# Reading a nanobody interface: glucose transporter subunit IIA

The starting design is a 118-residue nanobody (VHH) modelled against PTS glucose transporter subunit IIA from Eubacteriales.

Target sequence: MFKSLKGMFGGKSEEVYTLVSPAKGKAVPLSEVNDPTFADGLLGKGAAVVPAEGKIHAPADGTVEMMFETKHAVSLKTEYGTEILVHVGLDTVNLKGKYYEAHVQAGDAVKAGDLLISFDIDQIKAEGYDVVTPVLVCNTDDYASVDAVTGNDVEPGDTIIKITK

Starting nanobody: QVQLQESGGGLVQAGGSLRLSCAGSGRTSSILLMAWFRQAPGKEREFVSSINWFSGSTVYRDSVKGRFTIARDNAANAVYLQMNSLKPEDTAVYYCAADLDFSSFFYWGQGTQVTVSS

This is the structural model for those sequences.
Amino acid sequence: MFKSLKGMFGGKSEEVYTLVSPAKGKAVPLSEVNDPTFADGLLGKGAAVVPAEGKIHAPADGTVEMMFETKHAVSLKTEYGTEILVHVGLDTVNLKGKYYEAHVQAGDAVKAGDLLISFDIDQIKAEGYDVVTPVLVCNTDDYASVDAVTGNDVEPGDTIIKITK
Amino acid sequence: QVQLQESGGGLVQAGGSLRLSCAGSGRTSSILLMAWFRQAPGKEREFVSSINWFSGSTVYRDSVKGRFTIARDNAANAVYLQMNSLKPEDTAVYYCAADLDFSSFFYWGQGTQVTVSS
């Protein structure tokens, strides 16, 4: 039975921000990602998605802060100051941009659901790489909590992270 | 390609402070993340704090939030860990680590001992 997690409305309302899945696939906890950079929280809290399709969509409205030269990762910043990193696959920087295509560049404004990156899942797996895609809140410590919503199949637009200010 | 050198460890009374330093040399312009880990005797190495080199965002292990502060000096390619309100359970060897590309490979320093006495 769900109980409200909100504090007193009489004083202050808790602000809750949501990040939506960047990919069609399965949302899993970061702790299941086989890379300590993500699983041990070095880049903050978040979730991961095991993609079923080779498309990465914006998990929130914001501005592209960085499109990595190798196009396997992209960072965004929302108007309310959340710093998001989407990292497509593990150790995939070593592909040097092979099998990745960027659809945005640094400075671009995006809306949740906008296409950011296309990638070839089958070829990346054929080269021996895991395509699991962490989604990190890099400034996790600015917030009271960052909670993953995992265990389900997801589409772009489904909530995978809740951020409580 | 990157060499890391920690300093600043030592013996301190509970409630005291220490400041650890980690200086990087070699191919330091490629660093994207620097972090502190620690390992107490008989325990696994555990994450303490990190700083994201491209944005400046920091992350802390819950047990050190509000007591420890990580900071960077980009000109010196160095990272610092200011440790305040130290507790005996903070006793460990503290290791500096660098990650050049968010890969699973980290460069590690040699470690510096921190001992917090009751």

Numbering runs sequentially along each chain, without an antibody scheme. All structures and binding effects here are computed and have not been tested experimentally.

The binder's Leu33, Phe37, Phe47, Ser50 and Phe106 gather around the target's loop residue Leu42. In CDR2, Phe54 lies against target Met66, while Ser55 and Ser57 hydrogen-bond to target Glu83. In CDR3, Phe102 sits among the target's Leu43, Phe68, Leu85 and His87, and Ser103 and Ser104 hydrogen-bond to target Thr37 and Asp91, respectively.

Each step mutates the reference, meaning the best binder so far.

## Step 1

Q: How would Asn52→Ile with Asp101→Gly change the binder's engagement with the target?

A: It is predicted to strengthen engagement, and this variant becomes the reference. In CDR2, Asn52 only grazes target Leu43 and Cys138, whereas Ile52 nestles against both, plausibly a better match for their nonpolar side chains. In CDR3, Gly101 gives up a charge and most of the contact with target Val93. Either mutation could account for the gain.

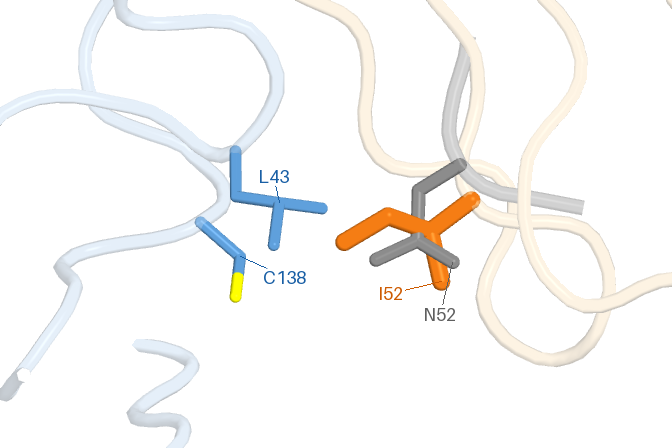
Asn52→Ile beside Leu43 and Cys138, with the old side chain gray, the new one orange and target residues blue. Dashes in these pictures mark polar contacts in a single prediction; the text follows the consensus of the predictions, so the two can differ.

## Step 2

Q: Does Val59→His with Phe102→Ala confer improved recognition of the target?

A: No, predicted recognition worsens, and the reference stands. His59 turns a glancing CDR2 contact into packing with target Leu43 and Gly44 and a hydrogen bond to the Cys138 backbone. Ala102 meets target Phe38 and His87 but loses Leu43, Phe68 and Leu85. Emptying that hydrophobic site is a plausible cost, although the binder also loses its links to target Asp141 and Thr37.

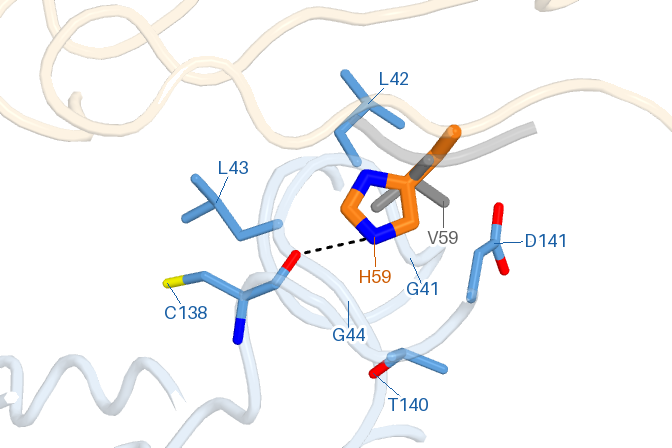
Val59→His near target Leu43, Gly44 and Cys138.

## Step 3

Q: In the computational model, does Ser55→Arg with Ser103→Asp tighten or loosen the complex?

A: It loosens the modelled complex greatly, so neither is kept. Arg55 replaces serine's hydrogen bond to target Glu83 with salt bridges to Glu65 and Glu83. Asp103 loses the backbone hydrogen bond to target Thr37 and lies near Asp91. Charge repulsion there, or the cost of accommodating arginine, may outweigh the salt bridges.

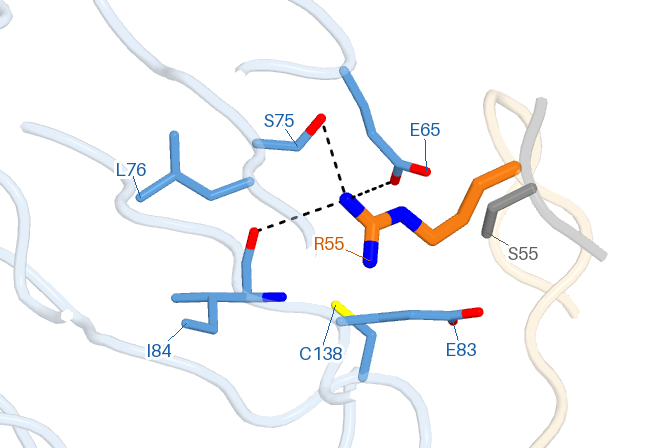
Arg55 replacing Ser55 near target Glu65, Ser75 and Glu83.

## Step 4

Q: Are Phe54→Tyr and Asp99→Asn worth making together?

A: Probably, yes. A gain in binding is predicted, and both enter the reference. Tyr54 keeps phenylalanine's contacts with target Glu65 and Met66 and adds Phe68. CDR3 residue 99 only brushes target Thr37 before and after, but shedding its negative charge may suit this acidic surface. The individual contributions are unresolved.

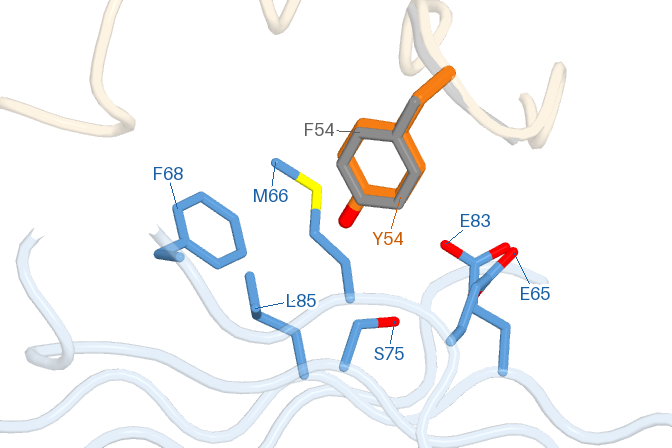
Phe54→Tyr beside target Glu65, Met66 and Phe68.

## Step 5

Q: How would binding shift if the binder took on Leu32→Ala?

A: It is predicted to strengthen, and Ala32 joins the reference. This CDR1 residue touches target Phe68 with either side chain. Elsewhere, binder Val59 settles against target Leu42 and Leu43, and the Gly101 backbone hydrogen-bonds to target His72, while binder Phe37 leaves Leu42. The smaller residue may let the binder seat itself better.

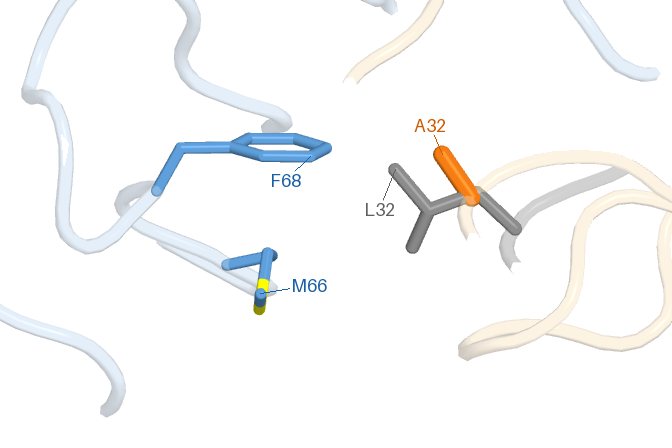
Leu32→Ala beside target Met66 and Phe68.

## Step 6

Q: Does the variant with Tyr54→Phe and Ser104→Arg show enhanced affinity over the reference?

A: No, predicted affinity is comparable, and the reference stays. Phe54 retains target Met66 and Phe68 but drops Glu65 and Ser75. Arg104 trades serine's side-chain hydrogen bond to target Asp91 for a salt bridge and reaches Asn34 and Asp35, while binder Ser103 loses its bond to target Thr37. The mutations may offset each other or both matter little.

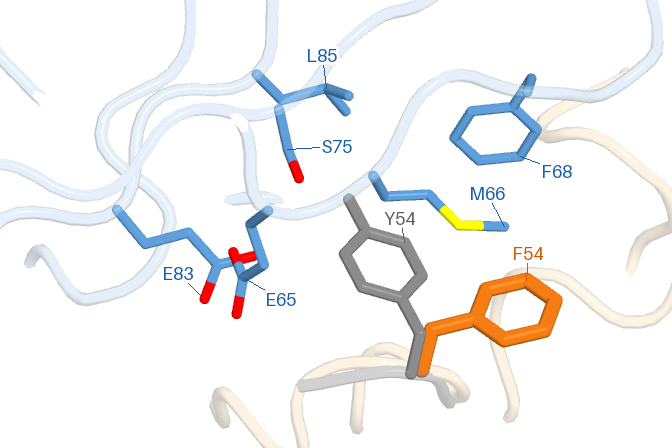
Tyr54→Phe near target Glu65, Met66, Phe68 and Ser75.

## Step 7

Q: How would Asn99→Met change engagement with the target?

A: It is predicted to weaken engagement sharply, so Asn99 remains. Methionine presses against target Thr37, which asparagine hardly reaches, and binder Ser103 loses its backbone bond to that threonine. The same bond disappears in step 6 without a net penalty, so the contacts alone do not explain the drop. The longer, nonpolar side chain may disturb CDR3's shape.

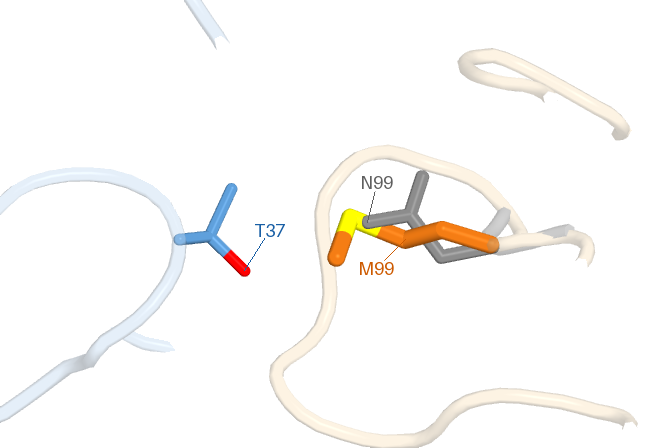
Asn99→Met next to target Thr37.

## Step 8

Q: Does Ser50→Lys with Tyr54→Trp confer improved recognition?

A: No, modelled recognition is far worse, and both are discarded. Lys50 extends serine's hydrogen bonding from the target's Leu42 backbone to that of Leu43. Trp54 exchanges contact with target Glu65 for a hydrogen bond to Glu83. However, binder Leu33, Ile52 and Val59 each lose contact with one of those leucines, suggesting that added bulk disrupts the surrounding fit.

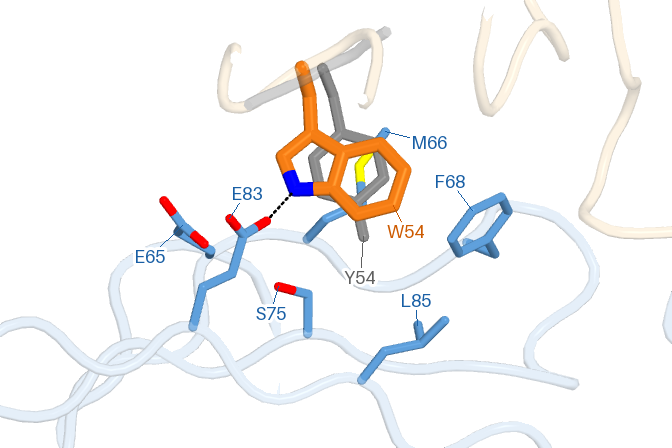
Tyr54→Trp near target Met66, Phe68, Ser75 and Glu83.

## Step 9

Q: In the model, does Ser50→Asn with Phe102→Trp tighten or loosen the complex?

A: It loosens the predicted complex substantially, and the reference holds. Asn50 preserves the hydrogen bond to target Leu42's backbone. Trp102 keeps target Leu43, Leu85 and His87 but loses Phe68. Binder Leu33 also parts from target Leu42, and binder Ser103 from target Thr37. Either enlarged side chain could be too big for its site.

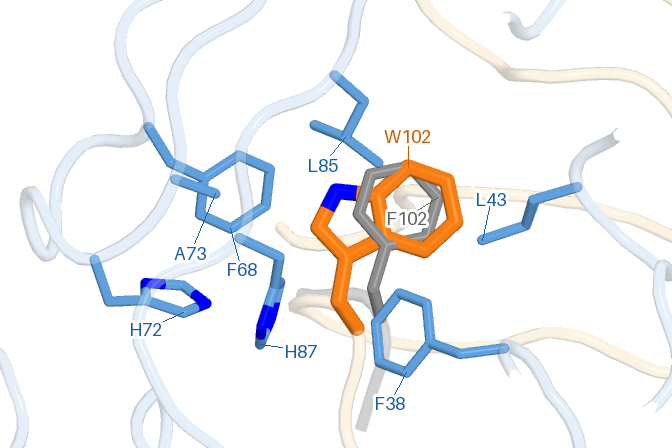
Phe102→Trp among target Leu43, Phe68, Leu85 and His87.

## Step 10

Q: Is it worth combining Tyr54→Gly and Ser55→His?

A: Probably not; binding is predicted to fall, and neither is adopted. Gly54 makes no lasting contact where tyrosine covers target Glu65, Met66, Phe68 and Ser75. His55 leans on target Glu83 and Cys138 but lacks serine's hydrogen bond. Losing the ring, the bond or both could explain the decline.

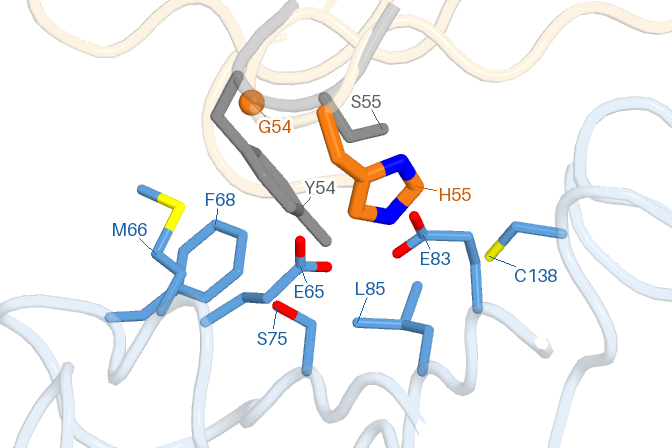
Tyr54→Gly and Ser55→His near target Met66, Phe68, Glu83 and Cys138.

## Step 11

Q: How would binding shift with Ala32→Tyr and Ser50→Val?

A: It would likely weaken a great deal, leaving the reference in place. Tyr32 adds target Met66 to the Phe68 contact. Val50 touches target Leu42, but its side chain cannot hydrogen-bond to the backbone. Binder Phe37 regains Leu42, while binder Leu33 loses both Leu42 and Leu43. Crowding at 32 would fit step 5, though the missing hydroxyl at 50 may also matter.

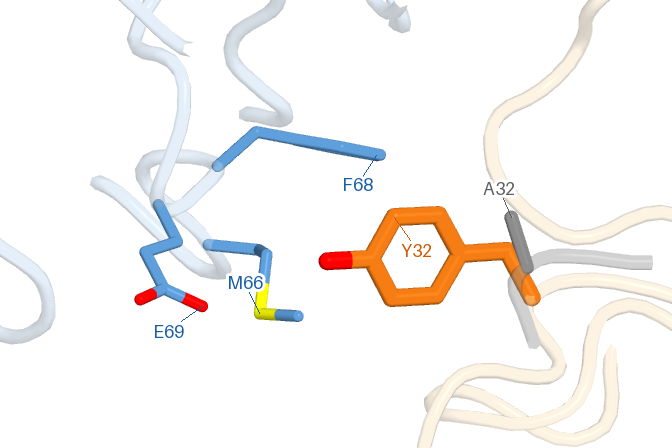
Ala32→Tyr beside target Met66 and Phe68.

## Step 12

Q: Does the variant with Ile52→Phe and Ser103→Asn show enhanced affinity?

A: No, computed affinity is diminished, so the variant is dropped. Phe52 meets target Leu43 and Cys138 just as isoleucine does. Asn103 keeps the backbone bond to target Thr37 and adds contact with Asp91 and Val93. At target Leu42, binder Phe37 gains contact and Leu33 loses it. A shifted fit is possible, but the contacts give no clear cause.

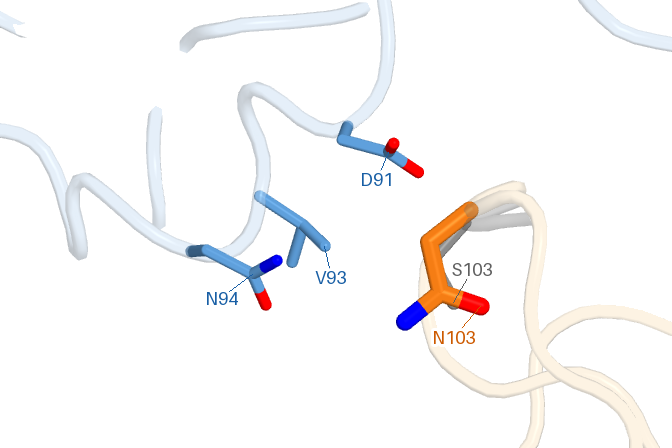
Ser103→Asn near target Asp91, Val93 and Asn94.

## Step 13

Q: How would Leu100→Glu with Phe105→Lys change engagement?

A: It leaves predicted engagement about the same, and the reference is retained. Before and after, these CDR3 residues merely skim target Val93 and Asp91, respectively. Their peripheral placement probably explains why swapping nonpolar side chains for charged ones has so little effect.

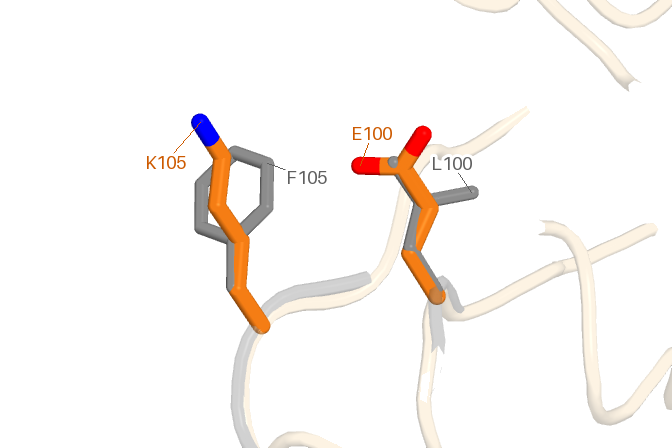
Leu100→Glu and Phe105→Lys, with no target residue close enough to be drawn.

## Step 14

Q: Does Tyr54→Trp with Ser55→Asp confer improved recognition?

A: No, predicted recognition worsens markedly, and neither carries forward. Trp54 keeps target Met66 and Ser75 but loses Glu65 and Phe68. Asp55 replaces a hydrogen bond with a negative charge close to target Glu65 and Glu83. The binder's Ser57 and Ser103 also lose their bonds to target Glu83 and Thr37. Repulsion is a likely contributor, though tryptophan may share the blame.

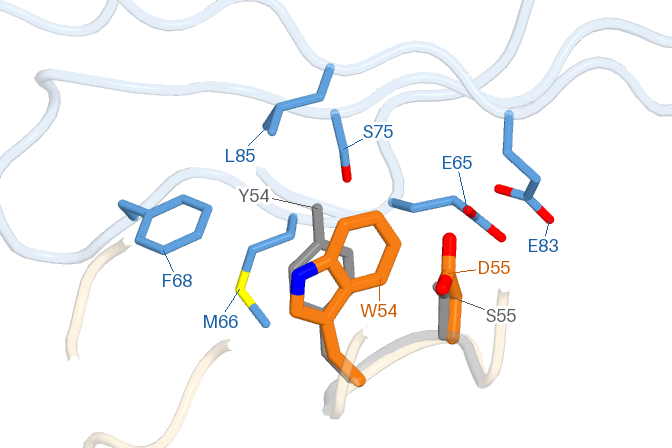
Tyr54→Trp and Ser55→Asp near target Glu65, Met66 and Glu83.

## Step 15

Q: In the model, does Leu100→Glu with Ser104→Arg tighten or loosen the complex?

A: Neither; the modelled complex is about as tight, and the reference stays. Glu100 remains at the fringe of target Val93. Arg104 again forms a salt bridge with target Asp91 and reaches Asn34 and Asp35, while binder Ser103 swaps its bond to target Thr37 for one to Asp91. Together with steps 6 and 13, this suggests that both positions are tolerant.

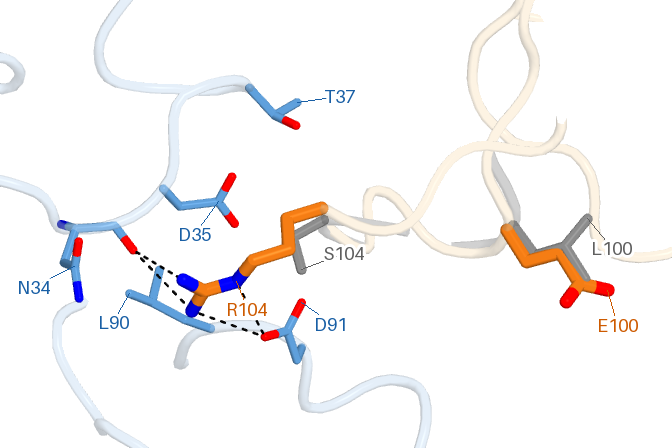
Ser104→Arg and Leu100→Glu, with target Asn34, Asp35, Thr37 and Asp91.

## What the target wants from a binder

The best design comes from step 5 and carries Leu32→Ala, Asn52→Ile, Phe54→Tyr, Asp99→Asn and Asp101→Gly. Its interface is modelled with confidence, and its predicted binding is far better than that of the start.

Final nanobody: QVQLQESGGGLVQAGGSLRLSCAGSGRTSSIALMAWFRQAPGKEREFVSSIIWYSGSTVYRDSVKGRFTIARDNAANAVYLQMNSLKPEDTAVYYCAANLGFSSFFYWGQGTQVTVSS

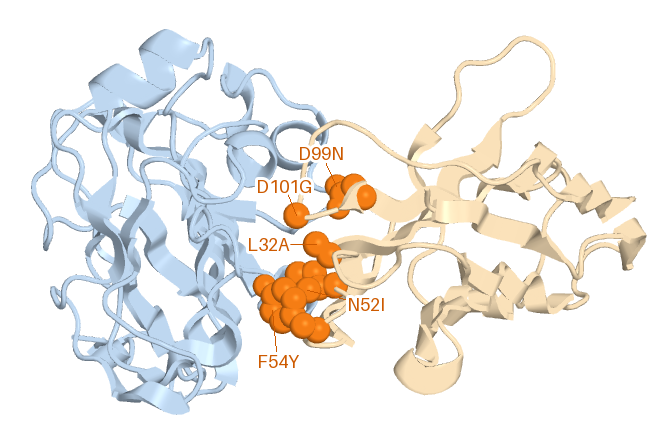
The final complex, with the target pale blue, the binder pale orange and side chains that differ from the start as orange spheres.

The predictions favor close nonpolar cover for the target's Leu42 and Leu43, supplied by binder Leu33, Phe47, Ile52, Val59, Phe102 and Phe106. Phe102 also spans target Phe68, Leu85 and His87, and tyrosine or phenylalanine at binder position 54 covers target Met66.

Around that core, they favor small binder residues: alanine at 32, glycine at 101 with its backbone bonded to target His72 and His87, and serines at 50, 55, 57 and 103. These serines hydrogen-bond to the target's Leu42 backbone, Glu83 and Thr37. Binder Ser104 and Lys65 pair with target Asp91 and Asp141. Asparagine is preferred to methionine at binder position 99, while 100, 104 and 105 appear to tolerate charge.

The predictions argue against added bulk at binder positions 32, 50 and 52, tryptophan or a very small residue at 54 or 102, and aspartate at 55 or 103 beside the target's acidic residues. Most of these cautions come from paired mutations, so individual blame is uncertain. Extra contacts, even salt bridges, do not by themselves improve predicted binding.